User: What surface does this 68-residue minibinder cover on its target, a flavodoxin-like fold domain-containing protein from Euteleosteomorpha?
Target: MALLKFIFESLIVYAHQSSGSFNAAAKNAAVEVLTARGCTVEVSDLYAMSFKATATAEDIKGDLKNADNFCYLDDSKLAWEQGKLSDDITKEQAKLAEADLVIFQFPMYWFSVPGILKGWLDRVLTNGFAFSQEKPYSLETFKVRGQ
Starting binder: EWEEVLRFRYPDMEIKIFKARDPDDGEWIIMVISLDFDDDDEDEERMLEALRDAVLLALDLLEDHRRR

Structure prediction before any mutation:
């Protein structure tokens, strides 16, 4: 008998350095609400994780398919298909793949995402994994500008 | 494709909720919370309550989708 009990999995991608600020309080409030509703909560605290913000060839394990013409977008897509992405990337992809709700929480500096969050988007949302091609960096397209 | 379904705007905080339709997997809910860096905002409790309400709304949207 199928039971329509909804237990959602959530991921908070938190990109703020301060531990005692309003940003921290907002993250804690989101965790509290989600937990009270019985949801699982994963938090990717990018600064606490020292998450690498630069998309480089080091994100790919082993030998590159075309080492004399490295292209991050193409080579990372192939690496994702082959299971050769670095562990920090694949751990984030697993969190995202399991999530029903994704929360991006960051300070708005100069009408832009923080660099560490941009790095997360660049490295984790690999072309093959994310599927989305209708907008460049789909999360960036709708975050601030609303369009 | 992404559809914005909710936007809260405060002087120091903006919350947006998006629905995304995946032809194979159905709908995702993505909440984007952008906050000013200024920690001296007098309206912190009000903004925290709005954030809690927004999270609850996102969960309600997920429940509506799963019932289909």
């Amino acid at each position: 008998m199928a039971l329509l009990k909804f237990i959602f999995e959530s991921l908070i991608v938190y990109a703020h350095q301060s531990s005692g600020s309003f940003n921290a309080a907002a993250k804690n409030a989101a965790v509290e609400v989600l937990t009270a509703r019985g949801c699982t909560v994963e938090v990717s605290d990018l600064y606490a994780m020292s998450f690498k913000a630069t998309a480089t060839a080091e994100d790919i394990k082993g030998d590159l398919k075309n080492a004399d013409n490295f292209c991050y977008l193409d080579d990372s897509k192939l690496a994702w298909e082959q299971g050769k992405l670095s562990d920090d990337i694949t751990k984030e992809q697993a969190k995202l793949a399991e999530a029903d709700l994704v929360i991006f929480q960051f300070p708005m500096y100069w009408f832009s995402v923080p660099g560490i969050l941009k790095g997360w988007l660049d490295r984790v949302l690999t072309n093959g994994f994310a599927f989305s091609q209708e907008k460049p960096y789909s999360l960036e397209t709708f975050k601030v500008r609303g369009q | 494709e992404w559809e914005e379904v909710l936007r809260f705007r405060y002087p120091d905080m903006e919350i947006k909720i998006f629905k995304a339709r995946d032809p194979d997997d159905g709908e995702w809910i993505i909440m984007v919370i952008s906050l000013d860096f200024d920690d001296d905002d007098e309206d912190e409790e009000r903004m925290l309550e709005a954030l809690r309400d927004a999270v609850l709304l996102a969960l309600d949207l997920l429940e509506d989708h799963r019932r289909r």

Reply: It covers a largely hydrophobic helix face, an exposed strand edge and nearby loops. The binder's third strand pairs with that edge, and its helix lies against the target's. All structures and binding outcomes here are computed predictions, not measurements.

User: Binder Trp28, in the third strand, grazes target Asp100. True or false: Trp28Phe is predicted to favor binding.

Reply: False; predicted binding is about the same. Phenylalanine rests against Asp100, probably too small a change to matter, so the starting design stays.

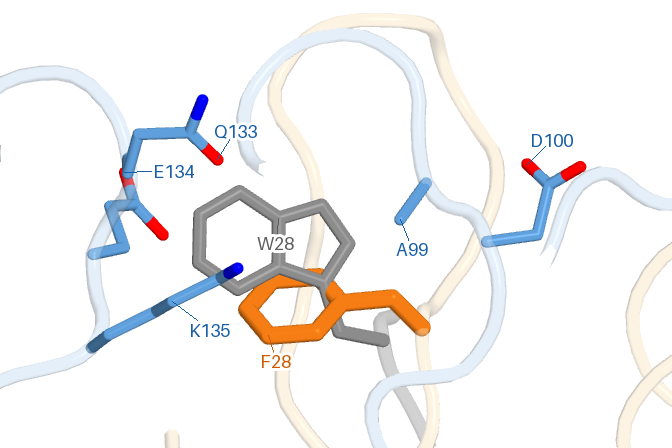
Trp28Phe near target Asp100, with the old side chain gray, the new one orange and target residues blue. Each close-up shows one of several predicted models, with close polar atoms joined by dashes; some don't hold up in repeat predictions, and the text doesn't count them.

User: Further along, binder Leu35 touches target Phe22 and Asn23 and forms backbone hydrogen bonds with Phe106 and Met108. Does Leu35Ala hurt?

Reply: No, predicted binding is essentially unchanged. Alanine keeps only the Phe22 and Phe106 contacts, suggesting leucine's bulk is dispensable. The mutation is not adopted.

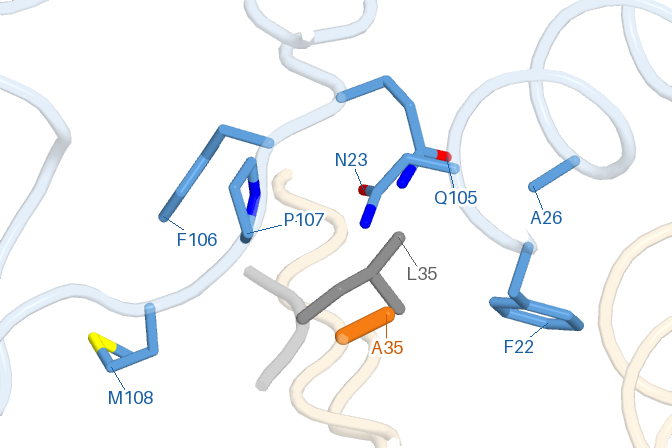
Leu35Ala beside target Phe22, Asn23 and Phe106.

User: Leu56, in the binder's helix, lies against target Val33 and Arg37. Is Leu56Asn bad news?

Reply: No, the prediction improves, making this the best design so far. Asparagine gives up the packing but hydrogen-bonds to Arg37, which plausibly prefers a polar neighbor. Binder Trp2 and Lys16 also gain bonds to the target's backbone.

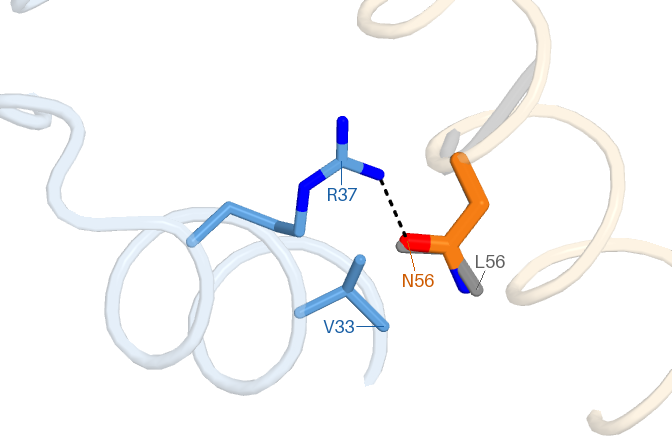
Leu56Asn beside target Val33 and Arg37.

User: Glu44, in the same helix, leans on target Phe22. True or false: Glu44Gln would favor binding.

Reply: False; the prediction hardly moves. Glutamine also touches Phe22, so the charge seems unimportant. Glu44 stays.

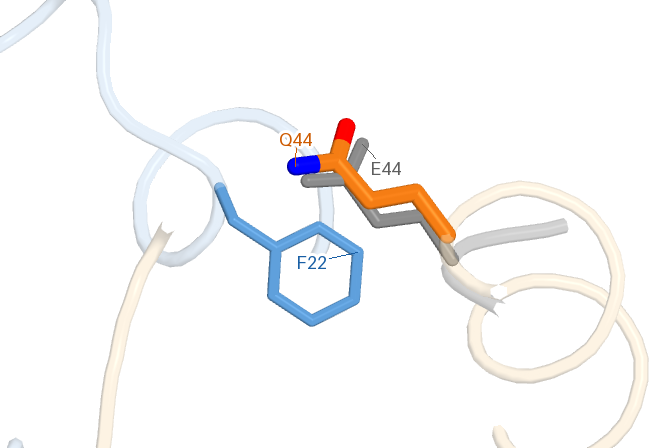
Glu44Gln beside target Phe22.

User: Does Glu44Val, at that same contact, hurt?

Reply: No, modelled binding is again similar, and Glu44 remains. Valine reaches Phe22 too, so this contact apparently accepts charged, polar or nonpolar residues.

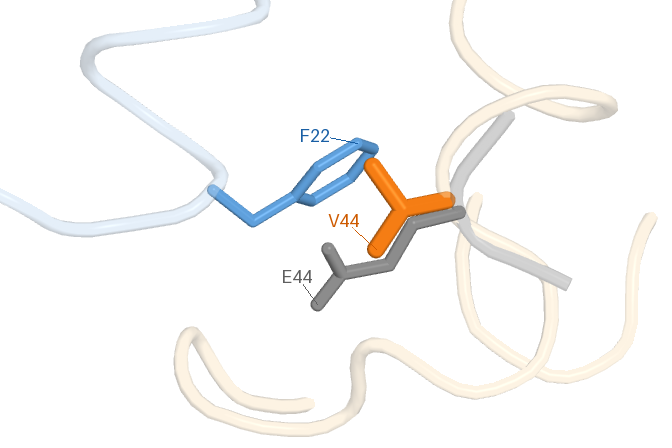
Glu44Val beside target Phe22.

User: Binder Leu35 still meets target Phe22, Asn23, Phe106 and Met108. Is Leu35Val bad news?

Reply: No, it is predicted to help and joins Asn56 in the best design so far. Valine keeps those contacts. Elsewhere, binder Phe18 and Ile30 gain packing on target Pro136, while Trp2 loses its bond there. Valine's branched shape may suit a strand better than leucine or alanine does.

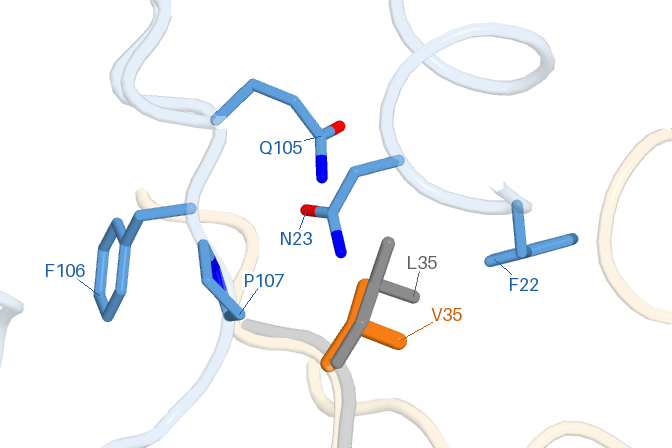
Leu35Val beside target Phe22, Asn23 and Phe106.

User: Binder Gly26 and Asp40 have no lasting target contacts, while Leu62 touches target Phe8 and Asp100. True or false: Gly26Lys, Asp40Pro and Leu62Val together would favor binding.

Reply: False; predicted binding stays level, and none is kept. Lysine reaches target Ala97 and Ala99's backbone, proline meets Phe22, and valine retains leucine's partners. Binder Lys16 loses bonds to target Thr141 and Lys143, perhaps offsetting the gains.

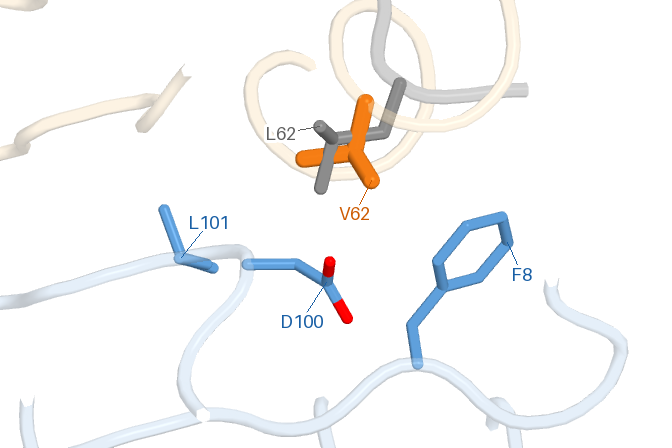
Leu62Val beside target Phe8, Asp100 and Leu101.

User: Binder Lys16 bonds to the backbone of target Glu140, Thr141 and Lys143. Binder Val32 touches target Phe106 and Phe142, and binder Asp36 touches target Met108 and forms a salt bridge with Arg145. Do Lys16Arg, Val32Ile and Asp36Leu together hurt?

Reply: No, they improve predicted binding, and all enter the best design so far. Arginine keeps the Thr141 and Lys143 bonds, but the pose shifts as the binder's strand slides by one residue. Ile30 replaces Ile29 opposite target Asp100 and Val102. Ile32 packs against target Leu101 and Ile103 and pairs with Val102 and Phe104, while Leu36 inherits Val35's contacts. This alignment may bury hydrophobic side chains better, though no single mutation can be credited.

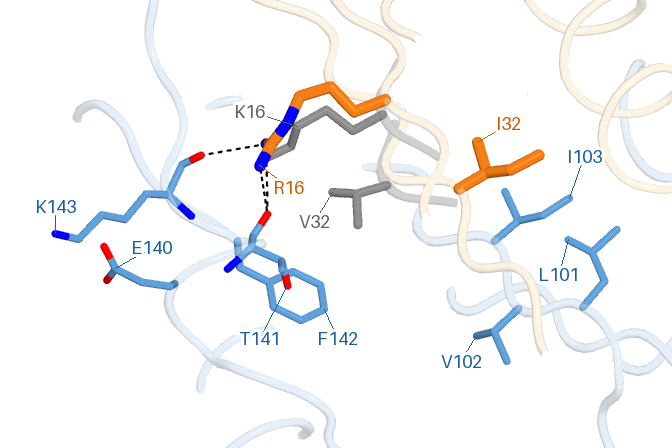
Val32Ile and Lys16Arg with target Leu101, Ile103, Thr141 and Lys143.

User: Met47, in the binder's helix, touches target Phe22. Is Met47Gln bad news?

Reply: Neither good nor bad, by prediction. Similarly sized glutamine keeps the contact, which seems tolerant of polarity. Met47 stays.

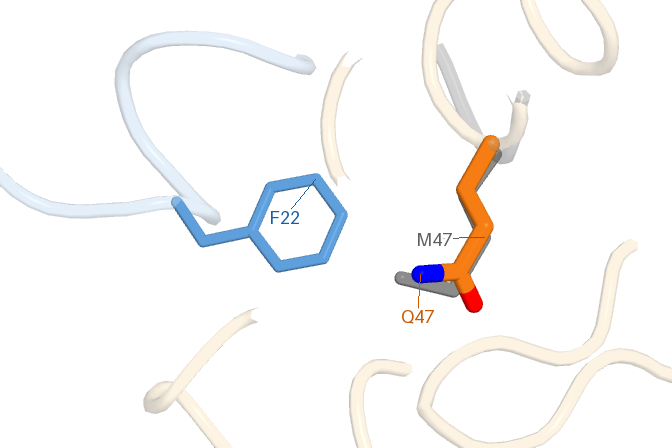
Met47Gln beside target Phe22.

User: Binder Gly26 still has no regular target partner. True or false: Gly26Lys alone would favor binding.

Reply: False; predicted binding is far worse, so glycine stays. Lysine only brushes target Ala97, and the strand slips back, with binder Ile29 displacing Ile30. The earlier combination containing Lys26 is neutral, so glycine may matter specifically for the newer alignment.

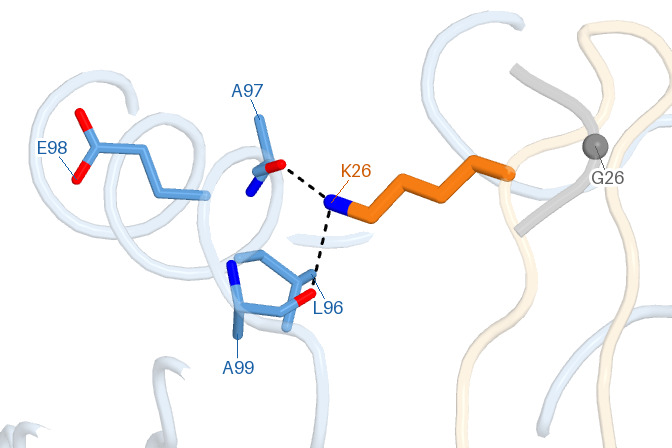
Gly26Lys near target Ala97, with the old binder laid onto the new pose.

User: Asp38, in a binder loop, makes no persistent target contact. Does Asp38Glu hurt?

Reply: No, computed binding is essentially unchanged. Glutamate keeps the charge and also finds no partner. Asp38 remains.

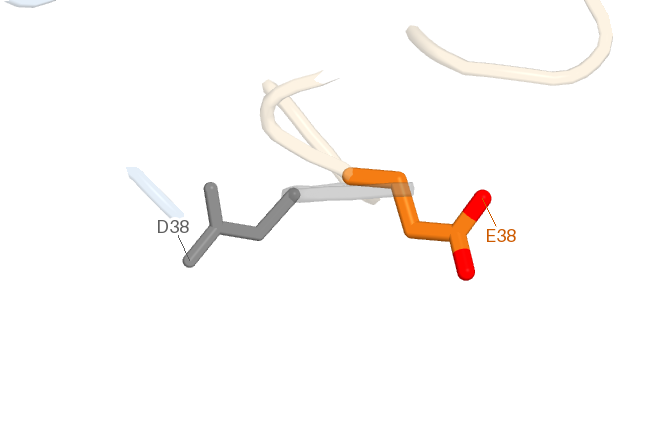
Asp38Glu, with no target residue close enough to draw.

User: Binder Asp22 skims target Gln133, binder Pro23 touches target Glu134, and binder Ile33 sits against target Phe106, Thr141 and Phe142. Are Asp22Leu, Pro23Leu and Ile33Phe together bad news?

Reply: Yes, predicted binding worsens, and they are dropped. Leu22 meets target Leu96 and Leu125, Leu23 meets Ala97 and Phe129, and Phe33 trades isoleucine's partners for Phe104. Binder Ala58 and Arg66 lose packing too. The new hydrophobic contacts may disturb the existing fit, but the blame cannot be separated.

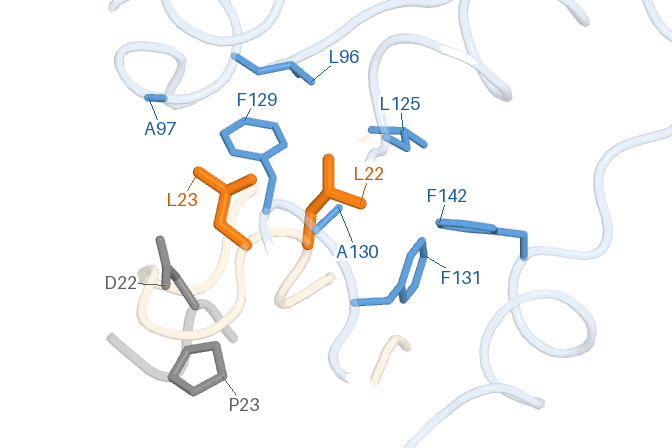
Pro23Leu and Asp22Leu near target Leu96, Ala97, Leu125 and Phe129, with the old binder laid onto the new pose.

User: Phe37, in a binder loop, rests on target Met108 and Val144. True or false: Phe37Leu would favor binding.

Reply: False; the prediction is about equal. Leucine keeps only Met108, suggesting the Val144 contact adds little here. Phe37 stays.

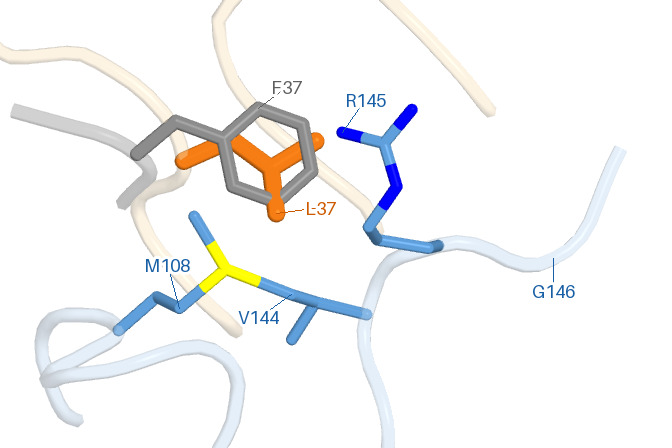
Phe37Leu beside target Met108 and Val144.

User: Binder Gly26 lacks a partner, Trp28 grazes target Asp100, and binder Val55 nestles against target Ala30, Val33 and Leu34. Do Gly26Lys, Trp28Phe and Val55Thr together hurt?

Reply: Yes, predicted binding falls sharply, and none is kept. Lysine forms a salt bridge with Asp100, phenylalanine touches Asp100 and target Tyr137, and threonine loses Ala30. The strand slips back again. A hydroxyl may suit that nonpolar patch poorly, but Gly26Lys alone could explain the fall.

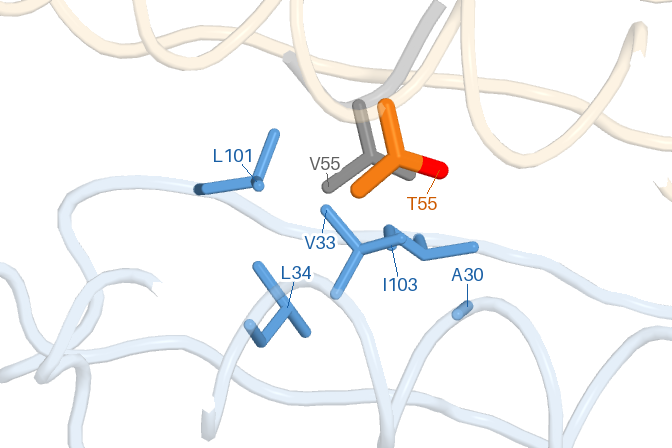
Val55Thr beside target Ala30, Val33 and Leu34.

User: Binder Trp2 lightly touches target Pro136 and Tyr137, Trp28 grazes target Asp100, and binder Leu62 meets target Phe8 and Asp100. Are Trp2Met, Trp28Phe and Leu62Val together bad news?

Reply: Yes, the prediction is much worse, so they are discarded. Methionine packs against Pro136 and target Thr141, phenylalanine against Pro136, and valine keeps leucine's partners. These contacts don't explain the drop; the likelier cause is the strand reverting to its old alignment.

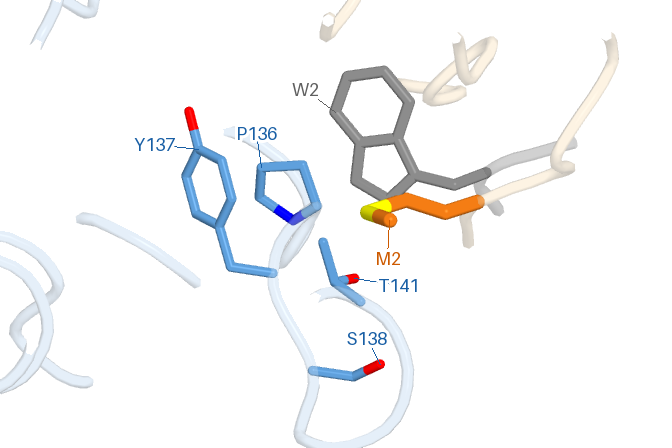
Trp2Met near target Pro136, Tyr137 and Thr141.

User: Leu51, in the binder's helix, touches target Ala26. True or false: Leu51Tyr would favor binding.

Reply: False; it is predicted to weaken binding, so leucine stays. Tyrosine adds contact with target Ala30 and hydrogen-bonds to Gln105, but binder Ser34 loses its bonds to Gln105, and Leu36 its backbone bond to target Met108. The larger ring probably crowds the paired strands.

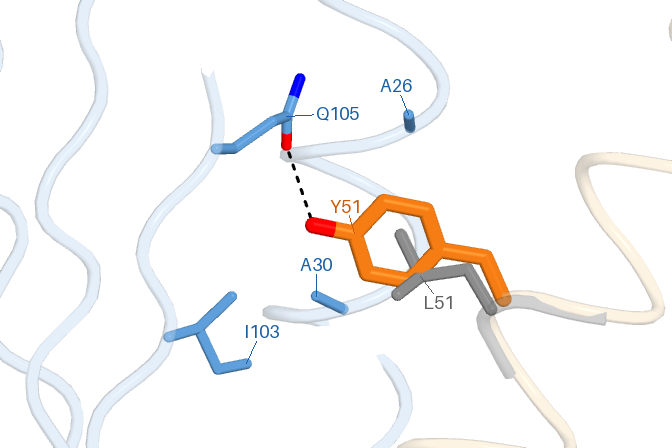
Leu51Tyr beside target Ala26, Ala30 and Gln105.

User: Which design is best overall?

Reply: The one carrying Lys16Arg, Val32Ile, Leu35Val, Asp36Leu and Leu56Asn. It is predicted to bind far better than the start, with a confidently modelled interface.
Final binder: EWEEVLRFRYPDMEIRIFKARDPDDGEWIIMIISVLFDDDDEDEERMLEALRDAVNLALDLLEDHRRR

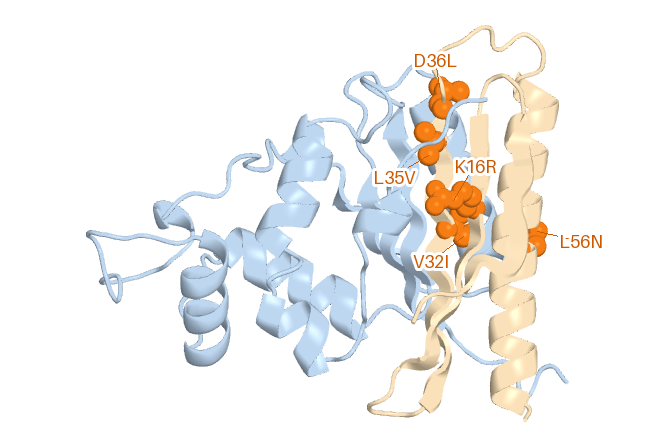
The final complex, with the target pale blue, the binder pale orange and side chains that differ from the start as orange spheres.

User: What does this target want from a binder?

Reply: The predictions favor a strand paired with the target's backbone from Asp100 to Met108, through binder Ile30, Ile32, Ser34 and Leu36. Hydrophobic side chains at binder 30 and 32 cover target Leu101 and Ile103, those at 33 and 35 cover Phe106, and Leu36 covers Phe22. Small, polar Ser34 bonds to target Gln105, and binder Arg16 reaches the backbone of target Thr141 and Lys143.

On the binder's helix, they favor aliphatic residues at 48, 51, 55 and 59 against the target's nonpolar face, with polar Asn56 and acidic Asp60 and Glu63 around target Arg37. Binder Arg66 pairs with target Asp100. Binder positions 37, 38, 44 and 47 tolerate the substitutions tried.

The predictions disfavor lysine at binder 26 in this alignment, a bulky ring at 51, and changes that slide the strand back or loosen its pairing, even when they add contacts.